# Substitutions in a minibinder directed at holo-[acyl-carrier-protein] synthase

The target was bacterial holo-[acyl-carrier-protein] synthase.

Target sequence: MVKGVGIDIVSVKRIEKILNTYGYRFIKRILSDSELKELEKKGNTAEFLAGRFAVKEAITKTLDKATPFNQIEIIYNENSKPMVRNFPDIFISISHEKDFAIAVAIRVKI

Starting minibinder sequence: MPETLEEADALFRETAGDPAEYYFRLGQFAYASRDRKAFLAIFDELLDEAAELGEDVEEARRRVLNAVRQELWFLLFEAEMRLEDALERRRRQ

Backbone model:
């Protein structure tokens, strides 16, 4: 049974503008420590951050309590599918189209 | 489609079915137009209206916050950055 659904869309250009102004102060507000290491492997920081911002907004809409984004950890299973650490009941997907990142989070009853 | 807050106000006063709908639609317009001051004022009016009608104020608060959560995140982040910068300047004096 679906207990909640969250969706979010965010402008990559908006993320890039803020990133250019605040640098790592912005990045550290969004990413967990493990995700900071993942960022070092990516060629487009603004696009990566937009995806993580969108999915963490979507996840937050399914949670009972506000949770800081840098405490929400996105990990990958053996099939390279993204998952949320410590929330086996939340399923996510992230997509990008040029200027936007969109994400969905579905929380189910286990 | 209205292009200014004044146009939106006139339209929603005429077309909204009740005061809560009017404030909610006007708040969404102010939010989409990035008029932060107007959005906050309209949000306060919506909560006051909900309380006057005996509605669940916490549900009304949650509905509005979810509708504008992304923009509030950015506003709070930027406010925090300005505070940190100001404190850093004072520490150097």
């Amino acid at each position: 049974m679906v207990k909640g659904v969250g969706i979010d869309i965010v402008s990559v250009k908006r993320i890039e503008k803020i990133l250019n102004t605040y640098g790592y102060r912005f990045i550290k507000r969004i990413l967990s420590d493990s995700e900071l290491k993942e960022l070092e492997k990516k060629g487009n920081t603004a696009e990566f951050l937009a995806g993580r911002f969108a999915v963490k907004e979507a996840i937050t809409k399914t949670l009972d309590k506000a949770t800081p984004f840098n405490q929400i950890e996105i990990i990958y299973n053996e099939n390279s599918k993204p998952m949320v650490r410590n929330f086996p009941d939340i399923f996510i997907s992230i997509s990008h189209e040029k200027d936007f990142a969109i994400a969905v989070a579905i929380r189910v009853k286990i | 489609m209205p292009e200014t807050l004044e146009e939106a106000d006139a339209l929603f006063r005429e077309t909204a079915g009740d005061p809560a709908e009017y404030y909610f639609r006007l708040g969404q317009f102010a939010y989409a137009s990035r008029d932060r001051k107007a959005f906050l004022a309209i949000f306060d009016e919506l909560l006051d209206e909900a309380a006057e009608l005996g509605e669940d104020v916490e549900e009304a608060r949650r509905r509005v916050l979810n509708a504008v959560r992304q923009e509030l995140w950015f506003l709070l982040f930027e406010a925090e950055m300005r505070l940190e910068d100001a404190l850093e300047r004072r520490r150097r004096q």

All structures and binding effects reported here were computed predictions, and none was measured.

## 1. Trial of E71M/E84Q/D85S

Three acidic residues in helix 5 of the binder, Glu71, Glu84 and Asp85, were made neutral. Their contacts were unknown, because the starting design could not be placed reliably on the target. Engineered into that design, E71M/E84Q/D85S loosened predicted binding. The variant also lacked a dependable placement, so no contacts explained the decline, and the starting design remained the running best.

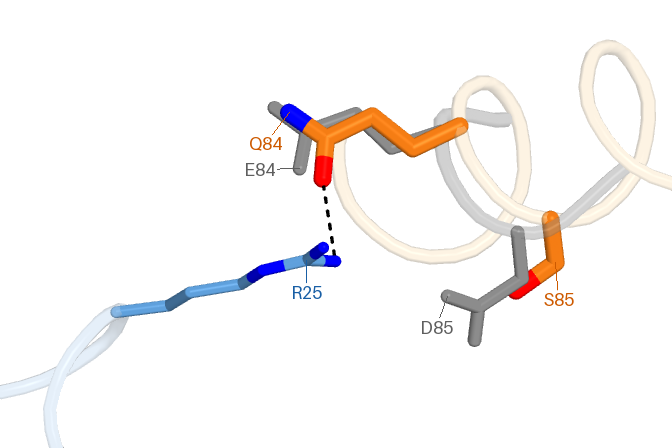
E84Q and D85S near target Arg25, with old side chains in gray, new ones in orange and target residues in blue. In every panel, a dashed line is a polar contact in that particular model; the text follows the consensus of the predictions, so the two can differ.

## 2. Trial of Q70L/F77M/E78Q

Binder Gln70, Phe77 and Glu78, also in helix 5, likewise had no assignable contacts. When Q70L/F77M/E78Q was tried, modelled binding rose, and the variant became the running best. A defined interface appeared, with Leu70 against target Phe53, Met77 against target Tyr22, Phe26 and Arg29, and Gln78 against Tyr22. Nonpolar and neutral side chains plausibly suited this aromatic surface, although no single substitution could be credited.

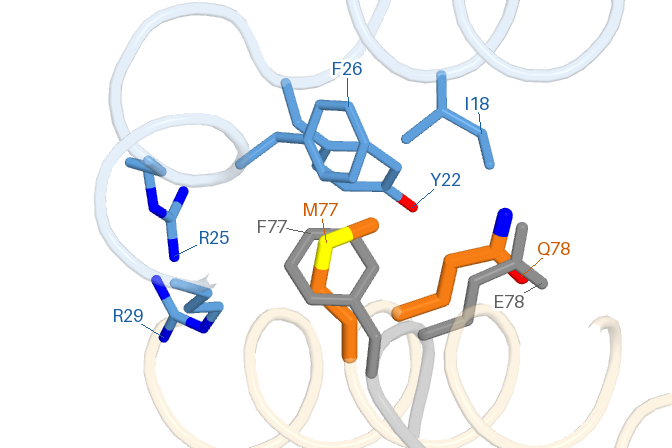
F77M and E78Q with target Ile18, Tyr22, Arg25, Phe26 and Arg29.

## 3. Trial of F29Y/F74M/M81R

Binder Phe29, in helix 2, rested on target Ala66. In helix 5, Phe74 sat among target Arg14, Ile15, Ile18, Phe26 and Phe53, while Met81 met target Tyr22, Arg25 and Arg29. Predicted affinity for F29Y/F74M/M81R showed a steep decline from the running best. No reliable complex emerged, perhaps because a well-enclosed ring was lost at position 74 or a positive charge was set beside target arginines.

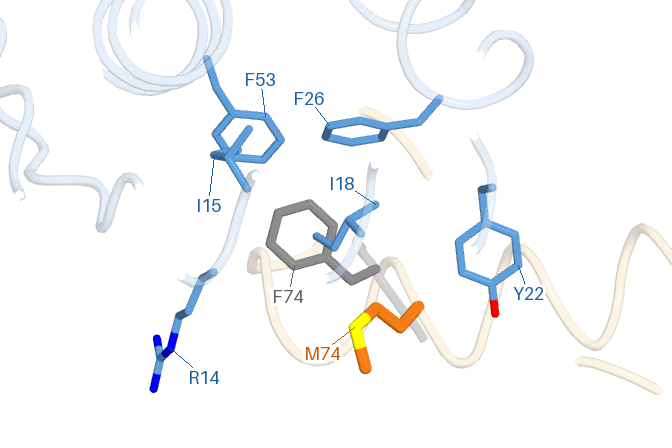
F74M among target Arg14, Ile15, Ile18, Tyr22, Phe26 and Phe53.

## 4. Trial of L70Q/Q78H

Binder Leu70 lay against target Phe53, and binder Gln78 against target Tyr22. The L70Q/Q78H variant was expected to bind far more weakly than the running best. Its position on the target was uncertain. This version of the binder may have relied on the leucine's nonpolar contact, but the histidine's effect could not be separated.

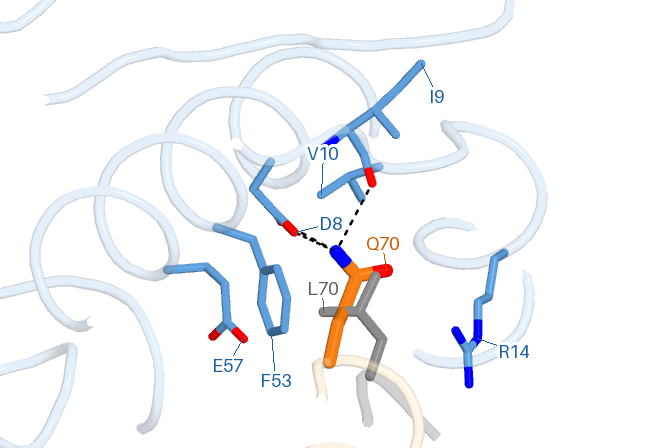
L70Q with target Asp8, Ile9, Val10, Arg14, Phe53 and Glu57.

## 5. Trial of F74W/D85Y

Binder Phe74 occupied the hydrophobic patch around target Ile15, Ile18 and Phe53, and binder Asp85 formed a salt bridge with target Arg25. Computed binding strength for F74W/D85Y seemed much lower than for the running best. The variant had no clear binding mode. The larger indole may have fitted the patch poorly, and tyrosine could not supply the aspartate's charge.

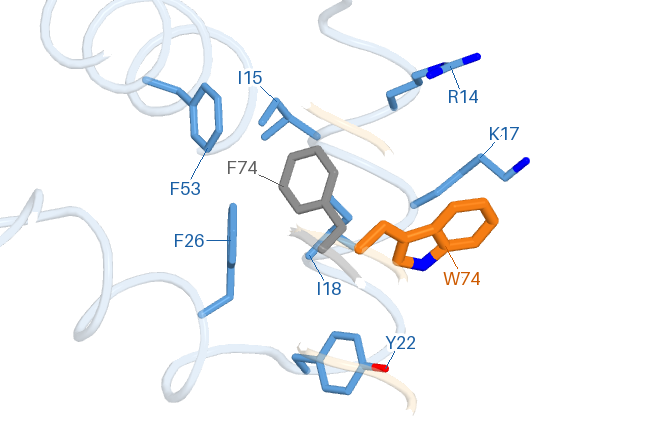
F74W among target Arg14, Ile15, Lys17, Ile18, Tyr22, Phe26 and Phe53.

## 6. Trial of L70Q/M77F

Binder Leu70, on target Phe53, and binder Met77, on target Tyr22, Phe26 and Arg29, reverted to their starting identities. Engineered into the running best, L70Q/M77F greatly loosened predicted binding, and the defined interface disappeared. This variant differed from the start only by E78Q, so that substitution alone was evidently too little to seat the binder.

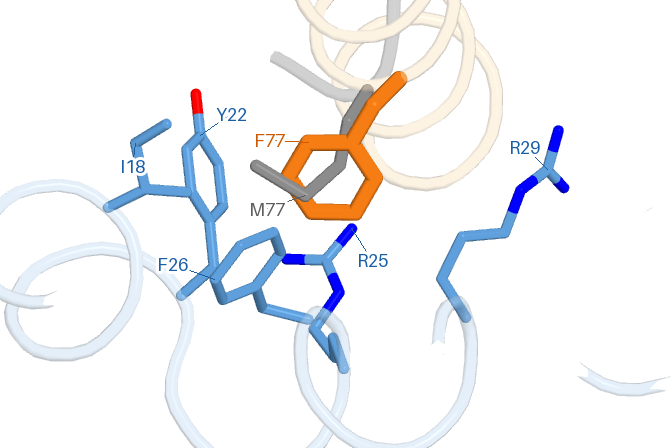
M77F with target Ile18, Tyr22, Arg25, Phe26 and Arg29.

## 7. Trial of S33A/R69T/E71L

Binder Arg69, in helix 5, formed a salt bridge with target Glu57, whereas binder Ser33 and Glu71 only grazed target Ala66 and Arg14, respectively. When S33A/R69T/E71L was tried, modelled binding dropped sharply. No new contacts could be assigned. Loss of the salt bridge was a plausible cause, though it was not tested alone.

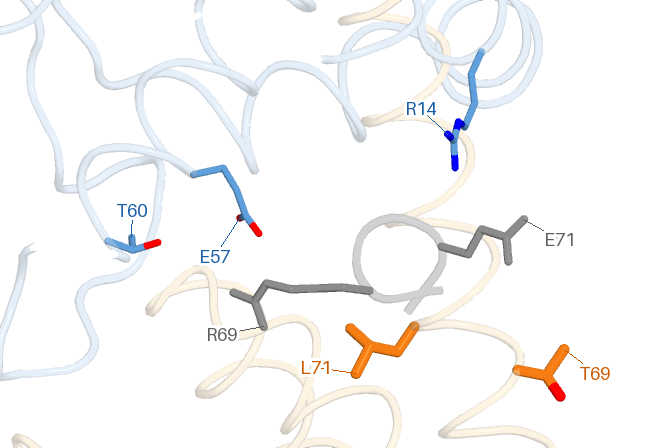
R69T and E71L laid onto the earlier design's pose, with target Arg14, Glu57 and Thr60.

## 8. Trial of F29V/L70H/M81L

Binder Phe29 contacted target Ala66, Leu70 contacted target Phe53, and Met81 lay along target Tyr22, Arg25 and Arg29. Predicted affinity for F29V/L70H/M81L fell far below that of the running best. The variant could not be positioned with confidence, possibly because three separate packing surfaces had been reshaped at once.

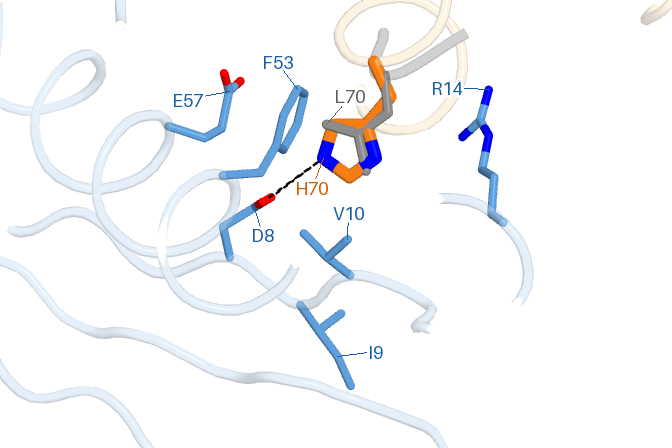
L70H with target Asp8, Ile9, Val10, Arg14, Phe53 and Glu57.

## 9. Trial of F24P/Y31R/M81S

In binder helix 2, Phe24 leaned on target Arg29, and Tyr31 both touched and hydrogen-bonded to target Glu57. They were replaced together with Met81, the neighbour of target Tyr22, Arg25 and Arg29. The F24P/Y31R/M81S variant was expected to bind much more weakly than the running best, and it yielded no trustworthy complex. Proline probably disturbed the helix, and the other substitutions gave up aromatic or nonpolar surface.

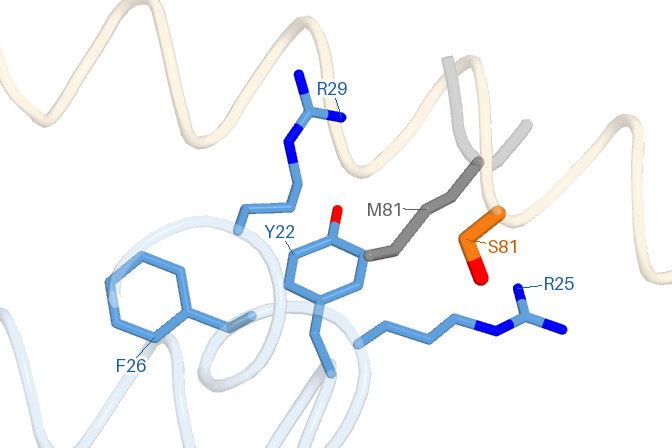
M81S beside target Tyr22, Arg25, Phe26 and Arg29.

## 10. Trial of R34F/D85E

Arg34, in a binder loop, formed a salt bridge with target Glu57 and lay against target Lys61 despite their like charges. Binder Asp85 paired with target Arg25. Computed binding strength for R34F/D85E seemed far lower than for the running best. The binding mode was unresolved. Losing the arginine's salt bridge may have outweighed any relief of repulsion, although the longer acid at position 85 could also have mattered.

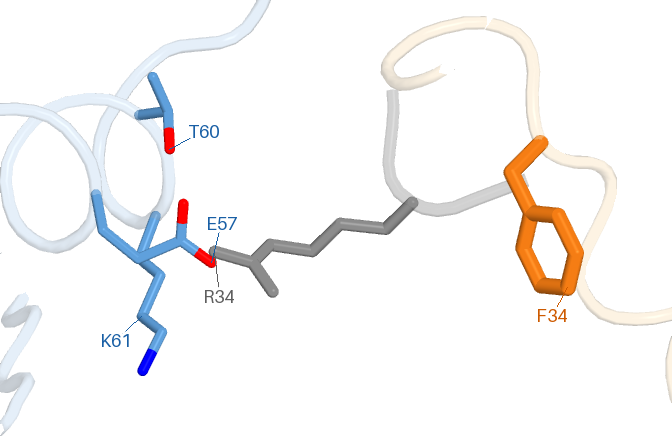
R34F laid onto the earlier design's pose, with target Glu57, Thr60 and Lys61.

## 11. Trial of R69E/F74Q/Q78E

Binder Arg69 paired with target Glu57, Phe74 filled the target's hydrophobic patch, and Gln78 touched target Tyr22. Engineered into the running best, R69E/F74Q/Q78E loosened predicted binding.

The complex nevertheless remained well defined. Glu69 now faced the like charge of target Glu57, and Glu78 lay against target Ile18. Gln74 hydrogen-bonded to target Arg14 and still met Phe53, but no longer reached Ile15, Ile18 or Phe26. Binder Trp73 and Met77 lost contact with target Phe26 and Tyr22, respectively, while binder Met81 gained Phe26. Charge repulsion and thinner hydrophobic packing probably outweighed the new hydrogen bond.

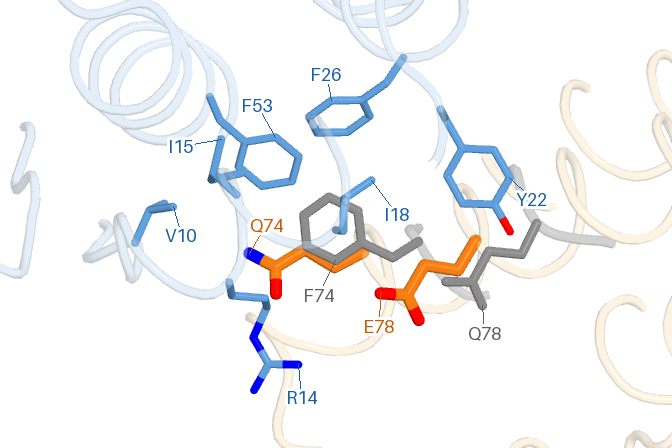
F74Q and Q78E with target Val10, Arg14, Ile15, Ile18, Tyr22, Phe26 and Phe53.

## 12. Trial of F29H/W73Y/Q78R

Trp73, in binder helix 5, spanned target Phe26, Arg29, Ile30 and Phe53, while binder Phe29 and Gln78 met target Ala66 and Tyr22, respectively. When F29H/W73Y/Q78R was tried, modelled binding dropped steeply, leaving no dependable placement. Tyrosine may have covered less surface than the indole, and arginine added positive charge near an arginine-rich face of the target.

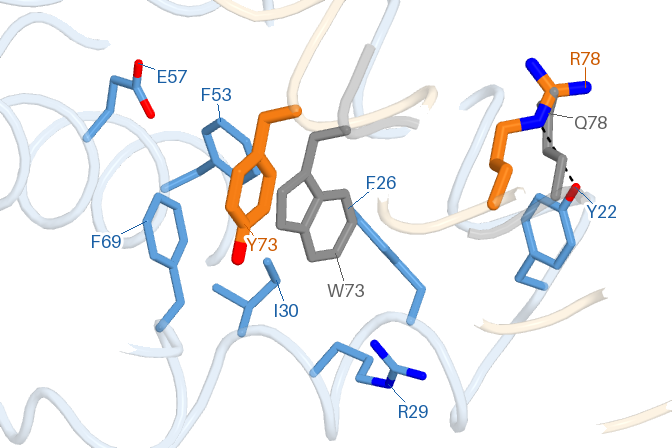
W73Y and Q78R with target Tyr22, Phe26, Arg29, Ile30, Phe53, Glu57 and Phe69.

## 13. Trial of E71Q/W73F/F74Y

Binder Glu71 made only glancing contact with target Arg14, whereas Trp73 and Phe74 together covered the surface around target Phe26 and Phe53. Predicted affinity for E71Q/W73F/F74Y showed a large decline from the running best. No interface could be defined. Aromatic character alone was apparently insufficient, perhaps because one ring shrank and the other carried a hydroxyl into largely nonpolar surroundings.

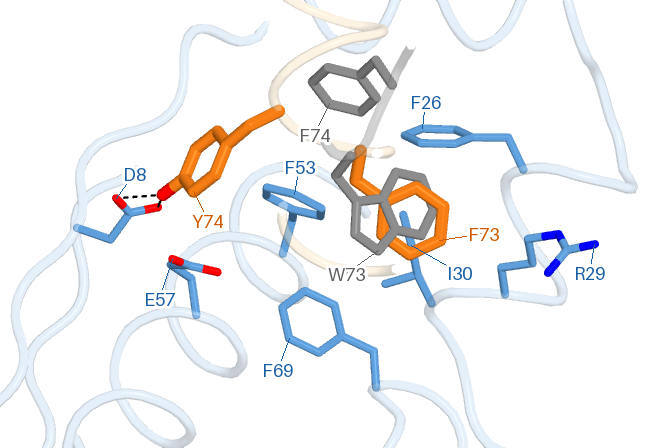
W73F and F74Y with target Asp8, Phe26, Arg29, Ile30, Phe53, Glu57 and Phe69.

## 14. Trial of M1F/F24L/D85E

The binder's N-terminal Met1 touched target Pro68, Phe24 lay on target Arg29, and Asp85 paired with target Arg25. The M1F/F24L/D85E variant was expected to bind far more weakly than the running best. Its contacts could not be established. Removing a flat ring from beside the arginine was one possible cause, and D85E, shared with trial 10, was another.

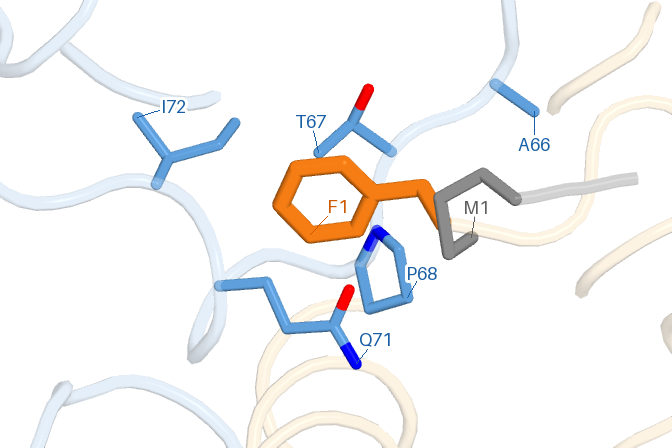
M1F laid onto the earlier design's pose, with target Ala66, Thr67, Pro68, Gln71 and Ile72.

## 15. Trial of E3K/Q78V/E80T

Binder Glu3, in a loop, and Glu80, in helix 5, formed salt bridges with target Lys65 and Arg29, respectively, and binder Gln78 rested on target Tyr22. Computed binding strength for E3K/Q78V/E80T seemed higher than for the running best, and all three substitutions were carried forward.

Lys3 had no persistent partner, Val78 brushed target Ile18 and Tyr22, and Thr80 hydrogen-bonded to target Arg29. Binder Phe74 lost contact with target Phe26. With both salt bridges gone, the contacts did not readily explain the gain, although valine may have suited its nonpolar neighbours.

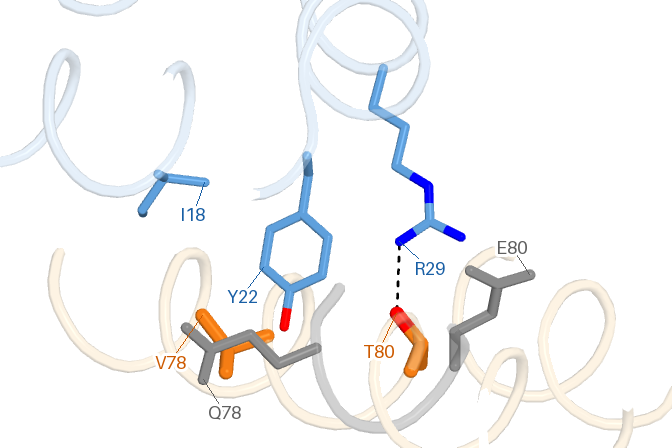
Q78V and E80T beside target Ile18, Tyr22 and Arg29.

## 16. Trial of F29E/S33T

In binder helix 2, Phe29 lay against target Ala66, which Ser33 touched only lightly. Engineered into the new running best, F29E/S33T greatly loosened predicted binding. The variant found no well-supported position, plausibly because a carboxylate was a poor replacement for a hydrophobic ring beside the alanine's methyl group.

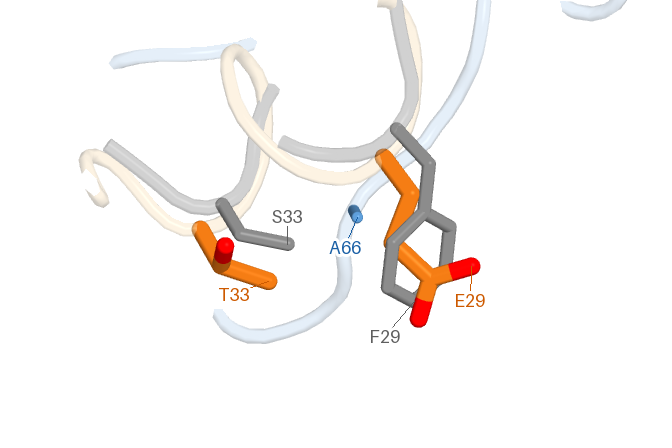
F29E and S33T laid onto the earlier design's pose, with target Ala66.

## 17. Trial of Y31W/M77F

Binder Tyr31 lay against target Glu57 and hydrogen-bonded to it, while binder Met77 now contacted target Phe26 and Arg29. When Y31W/M77F was tried, modelled binding rose, and the variant became the running best.

Trp31 gave up the hydrogen bond but covered both target Glu57 and Phe69. Phe77 reached target Ile18, Tyr22 and Arg25 as well as Phe26 and Arg29. Binder Phe74 regained target Phe26, while Thr80 lost its hydrogen bond to target Arg29 and Met81 its contact there. The larger rings probably filled the interface more completely. Phe77 had also been present in the unsuccessful variant of trial 6, suggesting that its value depended on the surrounding sequence.

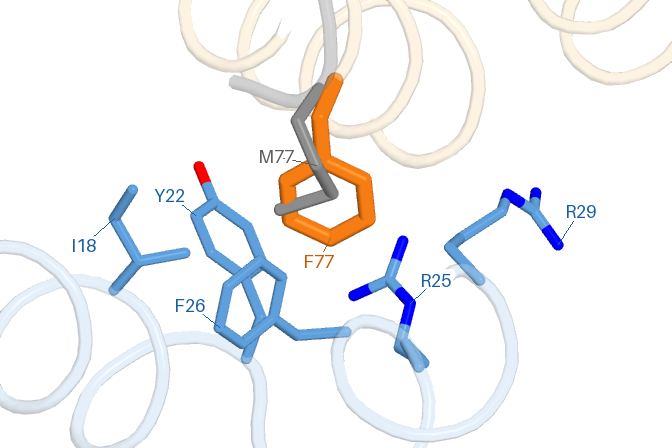
M77F among target Ile18, Tyr22, Arg25, Phe26 and Arg29.

## 18. Trial of W31E/R82E

Binder Trp31 covered target Glu57 and Phe69, and Arg82, in binder helix 5, skimmed target Tyr22. Predicted affinity for W31E/R82E declined sharply from the running best. No credible complex was obtained. Glutamate at position 31 probably sacrificed the ring's packing and brought a like charge toward Glu57, though R82E may have contributed.

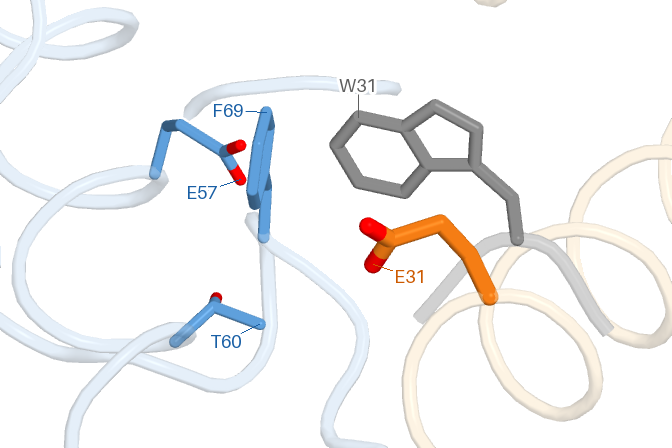
W31E laid onto the earlier design's pose, with target Glu57, Thr60 and Phe69.

## 19. Trial of L70Q/M81N

Binder Leu70 contacted target Phe53, and binder Met81 contacted target Tyr22 and Arg25. The L70Q/M81N variant was expected to bind more tightly than the running best, and it was retained.

Gln70 stayed against Phe53 and added hydrogen bonds to target Asp8, Arg14 and the backbone of Ile9. Asn81 kept the methionine's neighbours and hydrogen-bonded to Arg25 through both side chain and backbone, while binder Trp73 lost contact with target Ile30. The gain probably came from adding polar bonds while preserving most packing. Since L70Q had accompanied large predicted losses in trials 4 and 6, glutamine may have been useful only once other contacts held the helix in place.

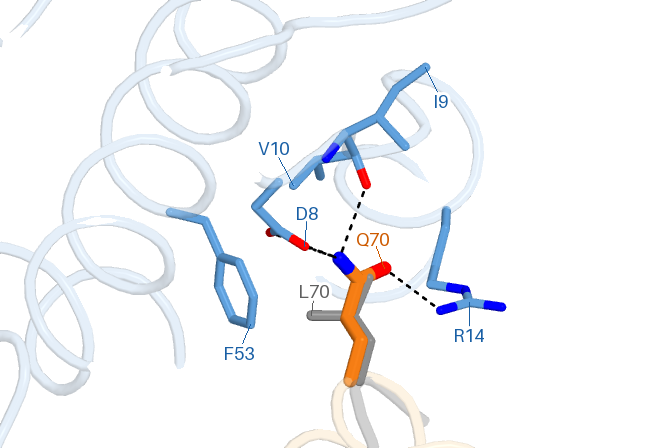
L70Q with target Asp8, Ile9, Val10, Arg14 and Phe53.

## The final design and the preferences of the target

The design from trial 19 was the best overall and was predicted to bind far better than the start, through a confidently modelled interface. It carried E3K/Y31W/E78V/E80T/M81N, positions 70 and 77 having returned to their original residues.

Final sequence: MPKTLEEADALFRETAGDPAEYYFRLGQFAWASRDRKAFLAIFDELLDEAAELGEDVEEARRRVLNAVRQELWFLLFVATNRLEDALERRRRQ

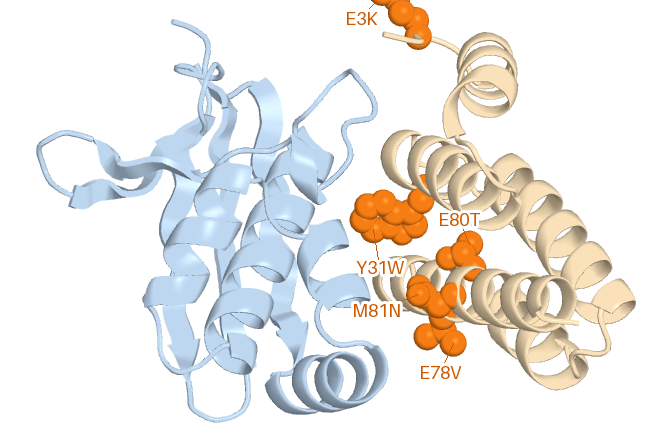
The whole final complex, with the target in pale blue, the binder in pale orange and side chains that differ from the start as orange spheres.

The predictions favored an aromatic core on binder helix 5, where Trp73, Phe74 and Phe77 covered the target surface formed by Ile15, Ile18, Tyr22, Phe26 and Phe53. Binder helix 2 extended this core, with Phe24 on target Arg29, Phe29 on target Ala66 and Trp31 on target Glu57 and Phe69.

Around the core, they favored polar side chains with specific partners. Binder Gln70 and Asn81 supplied neutral amides for hydrogen bonding, and binder Arg69 complemented target Glu57. Binder acids met the target's arginines, with Glu21 at Arg29 and Glu84 and Asp85 at Arg25. Not every salt bridge was needed, since those of binder Glu3 and Glu80 were lost in a design predicted to bind better.

The predictions disfavored variants that replaced binder Trp73 or Phe74, even with other aromatics, or that replaced Phe24 or Phe29. The same held for those that altered binder Asp85, removed Arg34 or Arg69, or set an acid opposite target Glu57. Because every trial combined substitutions, these preferences remained inferences, and positions 70 and 77 showed that a residue rejected in one combination could belong to a favored design in another.